Student: The target is a DUF2513 domain-containing protein from Pseudomonas.

Target sequence: MRRNKDIALQLLNILAEEPGGFAIQRYELRQEFVNSALSSGLGISDLRRVADYHLHILETAGFVKLTKDEEIKGWSQSDYFQMTWAGHDYLECNSPGYIPEK

Starting minibinder: SKIEHARRMIAFFFSPRVRKINKGVIASIREKYEKYKNEGKEGAVRFAKEAIKLMAIEALGFPEEEVKSMIEQLSDEELRKVAEAFAEALKKAQ

Folding the sequences together gives this model.
Amino acid sequence: MRRNKDIALQLLNILAEEPGGFAIQRYELRQEFVNSALSSGLGISDLRRVADYHLHILETAGFVKLTKDEEIKGWSQSDYFQMTWAGHDYLECNSPGYIPEK
Amino acid sequence: SKIEHARRMIAFFFSPRVRKINKGVIASIREKYEKYKNEGKEGAVRFAKEAIKLMAIEALGFPEEEVKSMIEQLSDEELRKVAEAFAEALKKAQ
Repeated sequence: MRRNKDIALQLLNILAEEPGGFAIQRYELRQEFVNSALSSGLGISDLRRVADYHLHILETAGFVKLTKDEEIKGWSQSDYFQMTWAGHDYLECNSPGYIPEK
Repeated sequence: SKIEHARRMIAFFFSPRVRKINKGVIASIREKYEKYKNEGKEGAVRFAKEAIKLMAIEALGFPEEEVKSMIEQLSDEELRKVAEAFAEALKKAQ
């Protein structure tokens, strides 16, 4: 799967819109992305795969921080993502509006 | 706690924005509720397991093995509490 800058920016924008800068659980962040991309023509399962891939590369780039939720073993969907300073810089330098709406 | 995690996820799933795009899955959960609601404590456990699978696998796209593992980590008493949470959310959603 290839990196798509507009998708990465949309995920960062969802995190930036979270009040107080709080971390968002993976399943919530995925669902918000899916909701925002329903008009893309991609199926929901494809949108989930795209979101998972981009969350992974954003984390490895240092733009988001992954914190594992240890309360329920094996539950990756409860892991938390939080915006980093570098993620904010990337979002601001690259305009949050690049992902097509609807 | 495991119950608070489940309650948080159910509340999120039944929120207006998420509920709107998952009407089909919510209808399926309601059908399971109607099927099991009169079968006592065993019915509540069966309903909770089926509702969790529908919500987490079908609607939210969780890996099936993670969902099976989560269900196995819940006691029958915890599953009955989850069933109550689903039933309450169904009432609020009509």

All structures and effects on binding here are computed predictions, not measured results.

Is the binder variant M9Q+F12L+E66N expected to keep, gain or lose binding?

Tutor: Likely to lose binding. In the starting design, our reference, M9 lies against target Y27 and W75, F12 against target Y27, E28 and Q31, and E66 hydrogen-bonds to target S76. The variant cannot be placed reliably. Poorer cover for the target's aromatic rings may contribute, but no replacement is isolated.

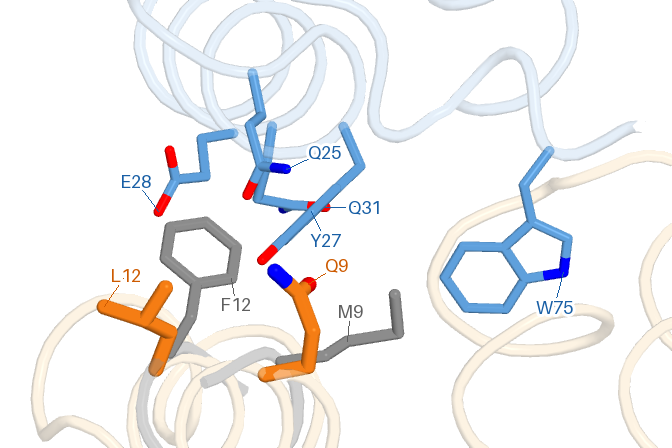
M9Q and F12L overlaid on the reference pose near target Y27 and W75, with old side chains gray, new ones orange and target residues blue. Here and below, any dashes link polar atoms that lie close in one sampled model; the description keeps to bonds found in a majority of the models.

Student: Characterise the binding outcome of H5F+A59V+F62I.

Tutor: Impaired binding is predicted, with no dependable pose. Phenylalanine cannot make binder H5's hydrogen bonds to target D69 and E71, and isoleucine lacks the ring that F62 sets against target Y27, W75 and Q77. Binder A59 bonds to target R48 through its backbone, so valine's effect is unclear.

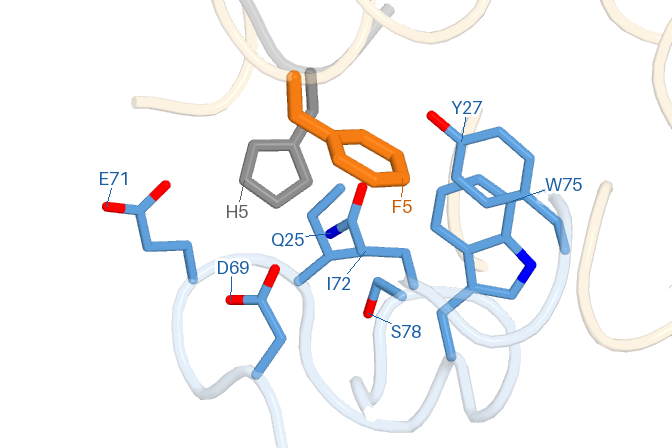
H5F near target D69, E71 and I72.

Student: Does H5F+F12L+E66D leave affinity intact?

Tutor: No, predicted affinity drops, and the placement is uncertain. Two replacements recur from earlier steps. E66D keeps the charge but shortens the side chain, perhaps putting target S76 out of reach.

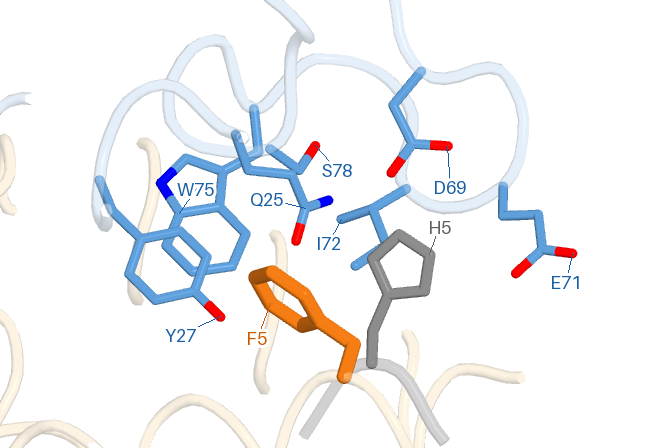
H5F beside target D69, E71 and W75.

Student: I wonder whether R17V+L60V makes this a weaker binder.

Tutor: Yes, weaker in the prediction, with no clear pose. Valine cannot reproduce binder R17's salt bridge to target E32. Binder L60 touches target Q31 and bonds through its backbone to target R30, an arrangement that the shorter valine might disturb.

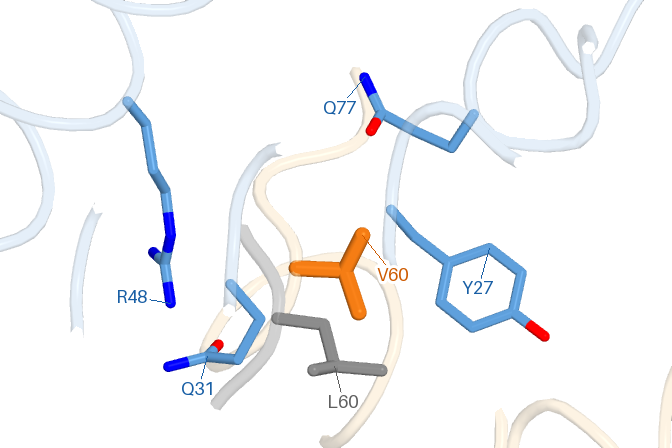
L60V near target Y27, Q31 and R48.

Student: If the binder carried F12D, would binding get stronger?

Tutor: No, it is expected to weaken instead. This step isolates position 12, in the binder's first helix, and leaves no convincing pose. Aspartate removes the ring covering target Y27, E28 and Q31, and its negative charge probably sits badly beside E28.

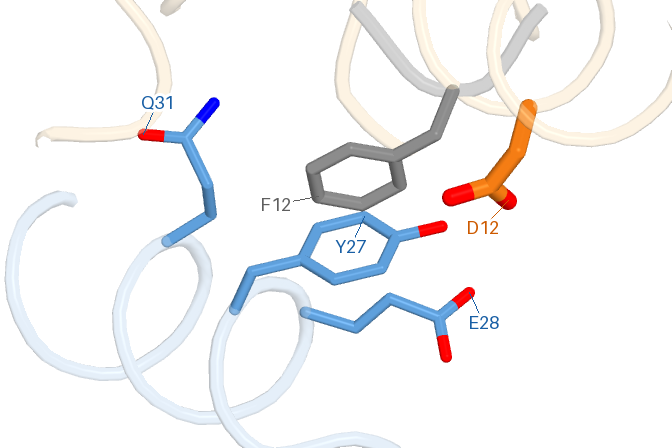
F12D beside target Y27, E28 and Q31.

Student: How's binding affected by I21L+E66M?

Tutor: Hardly at all in the prediction, so the reference stays. Binder L21 rests against target N35 and L38, which isoleucine only grazes. M66 gives up the hydrogen bonds to target S76 and touches G74 and Q77, while binder A6 and I52 gain contact with target W75. Gains and losses may cancel.

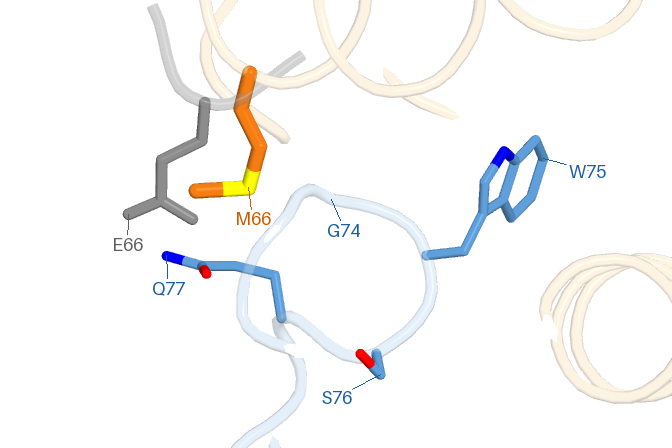
E66M beside target G74, W75, S76 and Q77.

Student: Should F12M+E66K keep, gain or lose binding?

Tutor: It is predicted to lose binding, and its pose is unresolved. Methionine is hydrophobic but lacks the flat face F12 offers target Y27, and lysine reverses the charge beside target S76. Either could be responsible.

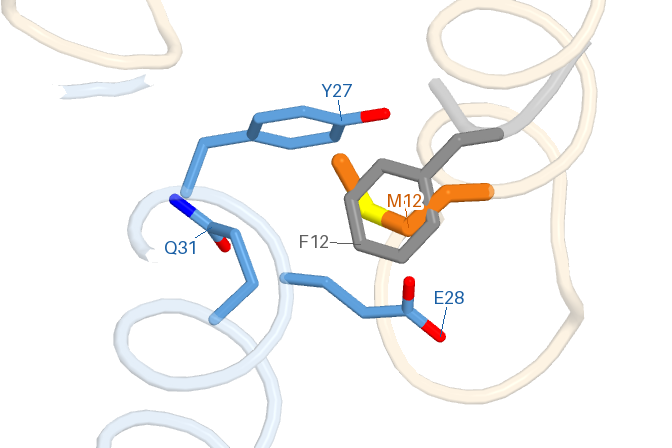
F12M near target Y27, E28 and Q31.

Student: Characterise the outcome of F12S+F62L.

Tutor: Impaired binding is expected. Both binder phenylalanines contact target Y27, and F62 also meets target W75. No trustworthy pose emerges, plausibly because serine and leucine cover less of this aromatic patch.

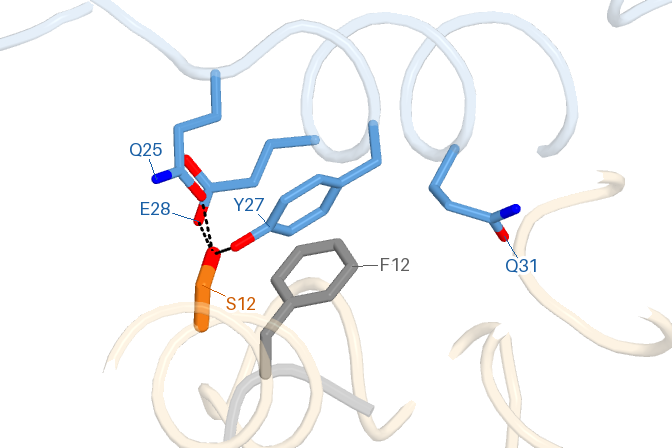
F12S near target Q25, Y27, E28 and Q31.

Student: Does N38K leave affinity intact?

Tutor: Yes, predicted affinity is intact. This binder loop position makes no lasting target contact as either asparagine or lysine, which probably explains the indifference. The replacement is not carried forward.

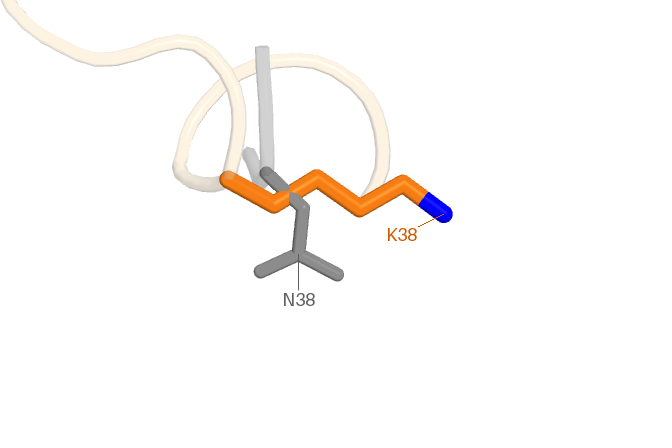
N38K, with no target residue close enough to draw.

Student: Could you tell me if M9W+E66I makes a weaker binder?

Tutor: Yes, it is predicted to be weaker, with no settled placement. Tryptophan may be too bulky for the space M9 fills against target Y27 and W75. Isoleucine also cannot supply E66's hydrogen bonds to target S76, though an earlier variant tolerates their loss.

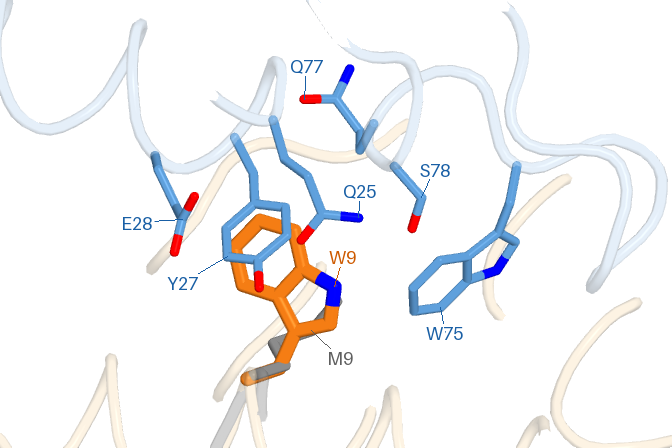
M9W overlaid on the reference pose near target Y27 and W75.

Student: If the binder carried R8V, would binding get stronger?

Tutor: Yes, it is predicted to get stronger, and this becomes the reference. Binder R8's hydrogen bond to target Q25 and salt bridge to E28 disappear, and valine only brushes target Y27. However, binder F12 and V18 gain contact with target E32, and R17's backbone bonds to target N35, while H5 loses contacts with target D69 and E71. The benefit may come from that rearrangement more than from valine's own contact.

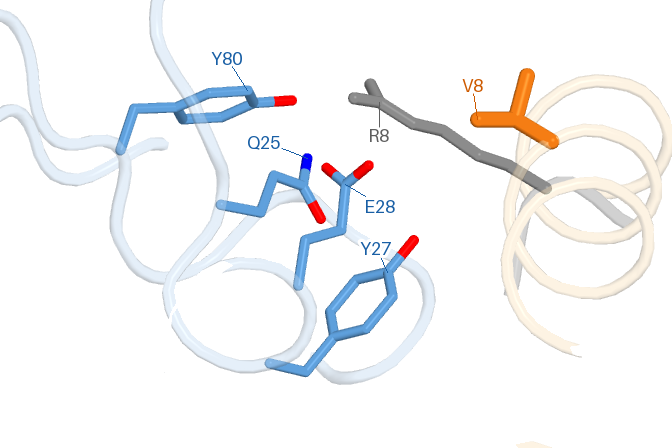
R8V near target Q25, Y27, E28 and Y80.

Student: How's binding affected by H5M+F12W?

Tutor: Very negatively, the prediction says. In the new reference, binder H5 touches target I72 and W75, and F12 sits against target Y27, E28, Q31 and E32. The variant has no credible pose. The larger ring may not fit, but this step cannot separate the replacements.

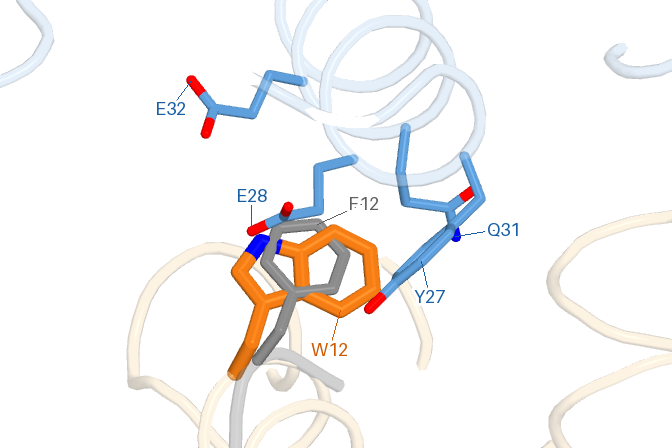
F12W overlaid on the reference pose near target Y27, E28, Q31 and E32.

Student: Does F12L+R17K+L60S leave affinity intact?

Tutor: No, computed affinity drops sharply, and the pose is uncertain. Binder F12 loses its ring again. Lysine keeps R17's charge but may not bridge both target E18 and E32, and serine offers little of the surface L60 lays against target Y27 and Q31.

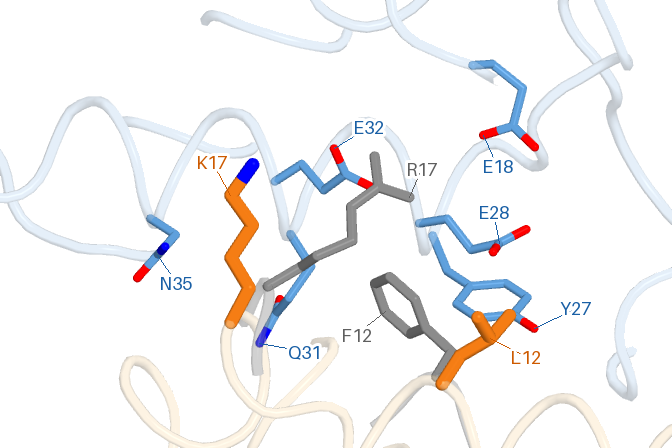
F12L and R17K overlaid on the reference pose near target E18, Y27 and E32.

Student: I wonder whether F12W alone makes a weaker binder.

Tutor: Yes, far weaker in the prediction, with no reliable placement. Tryptophan is enough to do the damage without H5M. Being aromatic apparently does not suffice: the site along the target's helix, from Y27 to E32, seems to suit phenylalanine's size.

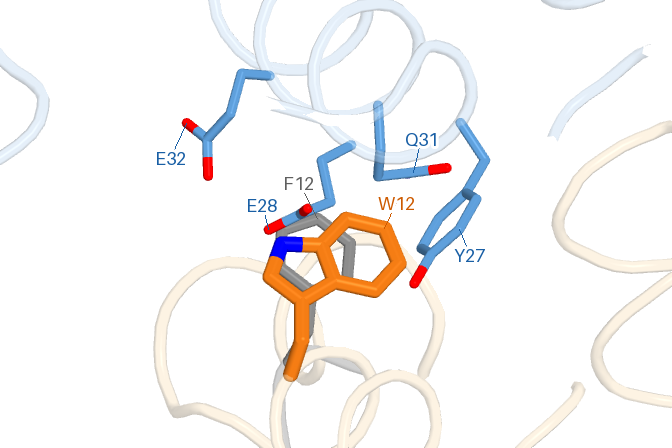
F12W beside target Y27, E28, Q31 and E32.

Student: Would I21H+L74S strengthen binding?

Tutor: No, it is expected to weaken greatly. In this reference, binder I21 nestles against target Q31, V34, N35 and L38, and binder L74 against target W75. Both replacements put polar groups at hydrophobic contacts, which may be why no firm pose is found.

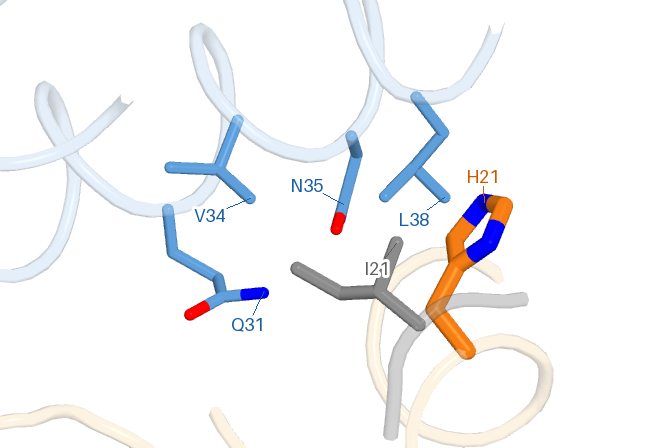
I21H near target Q31, V34, N35 and L38.

Student: How's binding affected by K20E+K68N?

Tutor: Negatively, as modelled. Binder K20 leans on target L38, presumably through its long hydrocarbon stem, and glutamate loses that contact. The gains at target E32 and N35 that accompany R8V also go, although binder E66 regains contact with target W75 and S76. Position 68 has no stable target contact either way, making K20E the likelier cause.

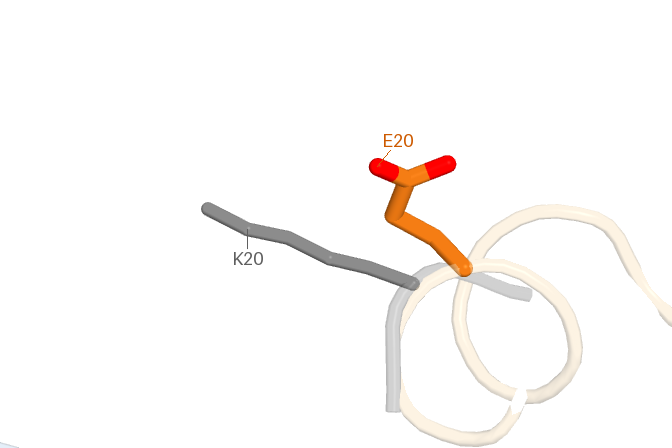
K20E with the old binder overlaid on the new pose and no target residue close enough to draw.

Student: Is V8R+M9I+E65D expected to keep, gain or lose binding?

Tutor: It is expected to gain binding, and becomes the reference. The restored R8 hydrogen-bonds to target Q25, I9 keeps methionine's contacts with target Y27 and W75, and position 65 remains without a steady target partner. The pose shifts: binder H5 gains contact with target D69 and E71, L60's backbone bonds to target R48, and F12 leaves target E32. Compact isoleucine may fit the aromatic patch well, but the credit cannot be divided.

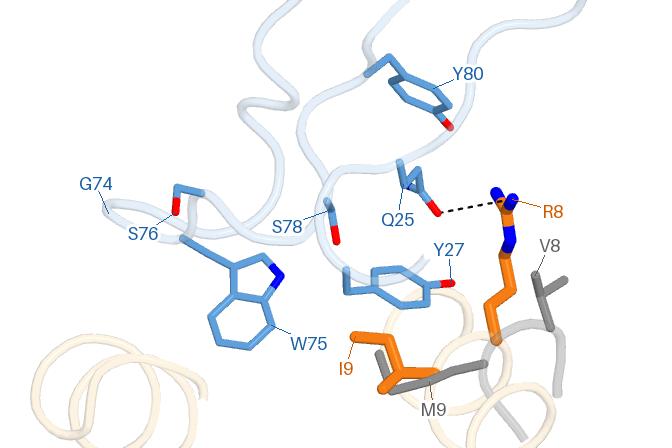
M9I and V8R near target Q25, Y27, W75 and Y80.

Student: Characterise the binding outcome of H5M+I21K.

Tutor: Improved binding is predicted, and both replacements enter the reference. Binder position 5 trades histidine's contacts with target D69 and E71 for methionine's with W75 and S78, keeping I72. A flexible hydrophobic chain plausibly suits that part of the target loop. K21 rests against target N35, which isoleucine only skims in the preceding pose, and binder Q73 gains contact with target I72. Either replacement could supply the benefit.

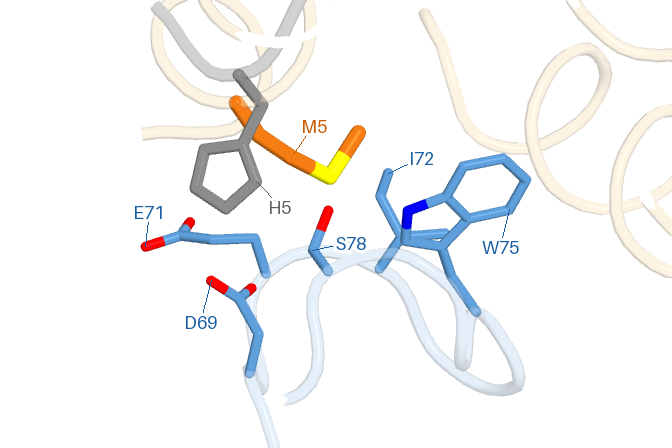
H5M near target D69, E71, I72, W75 and S78.

Student: Does P63Q leave affinity intact?

Tutor: No, predicted affinity drops. Binder P63 only grazes target Q77, and glutamine makes no persistent contact, so contacts explain little. Proline's rigidity may help shape the binder loop carrying G61 and F62.

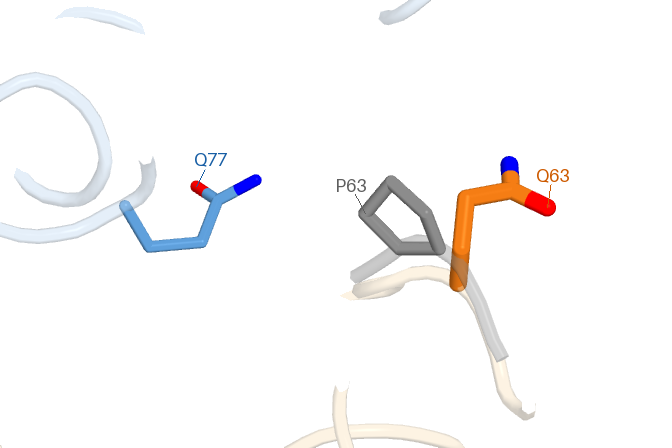
P63Q near target Q77.

Student: Which design comes out best overall?

Tutor: The one carrying H5M+M9I+I21K+E65D, with position 8 back to arginine. It is predicted to bind far better than the start, and its modelled interface is confident.

Final sequence: SKIEMARRIIAFFFSPRVRKKNKGVIASIREKYEKYKNEGKEGAVRFAKEAIKLMAIEALGFPEDEVKSMIEQLSDEELRKVAEAFAEALKKAQ

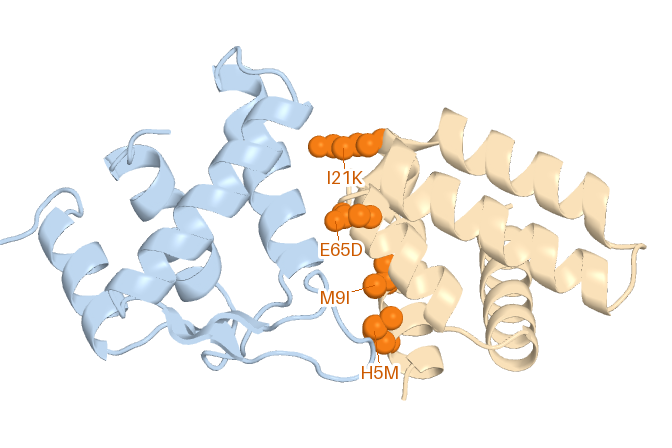
The final complex, with the target pale blue, the binder pale orange and side chains that differ from the start as orange spheres.

Student: What does this target want from a binder?

Tutor: The predictions favor well-fitted hydrophobic cover for target Y27, I72 and W75, supplied by binder M5, I9, F12, F62 and M70. Phenylalanine at 12 has the clearest support: every variant replacing it fares worse, including aspartate and tryptophan alone. The evidence for M5, I9 and F62 comes only from combined replacements.

Around that core, they favor binder R17 pairing with target E32, the backbone of binder residues 59 to 61 bonding to target R30 and R48, and proline at 63. Binder E66 bonds to target S76, though methionine is tolerated there alongside I21L. Positions 8 and 21 seem to depend on context: valine and arginine at 8 each appear in an improvement, with R8 ending up bonded to target Y80, and lysine at 21 can lie against target N35.

The predictions argue against changing F12, against glutamine or tryptophan at 9, and against smaller side chains at 60, 62 and 74 or glutamate at 20, although all but the first warning rest on combined replacements.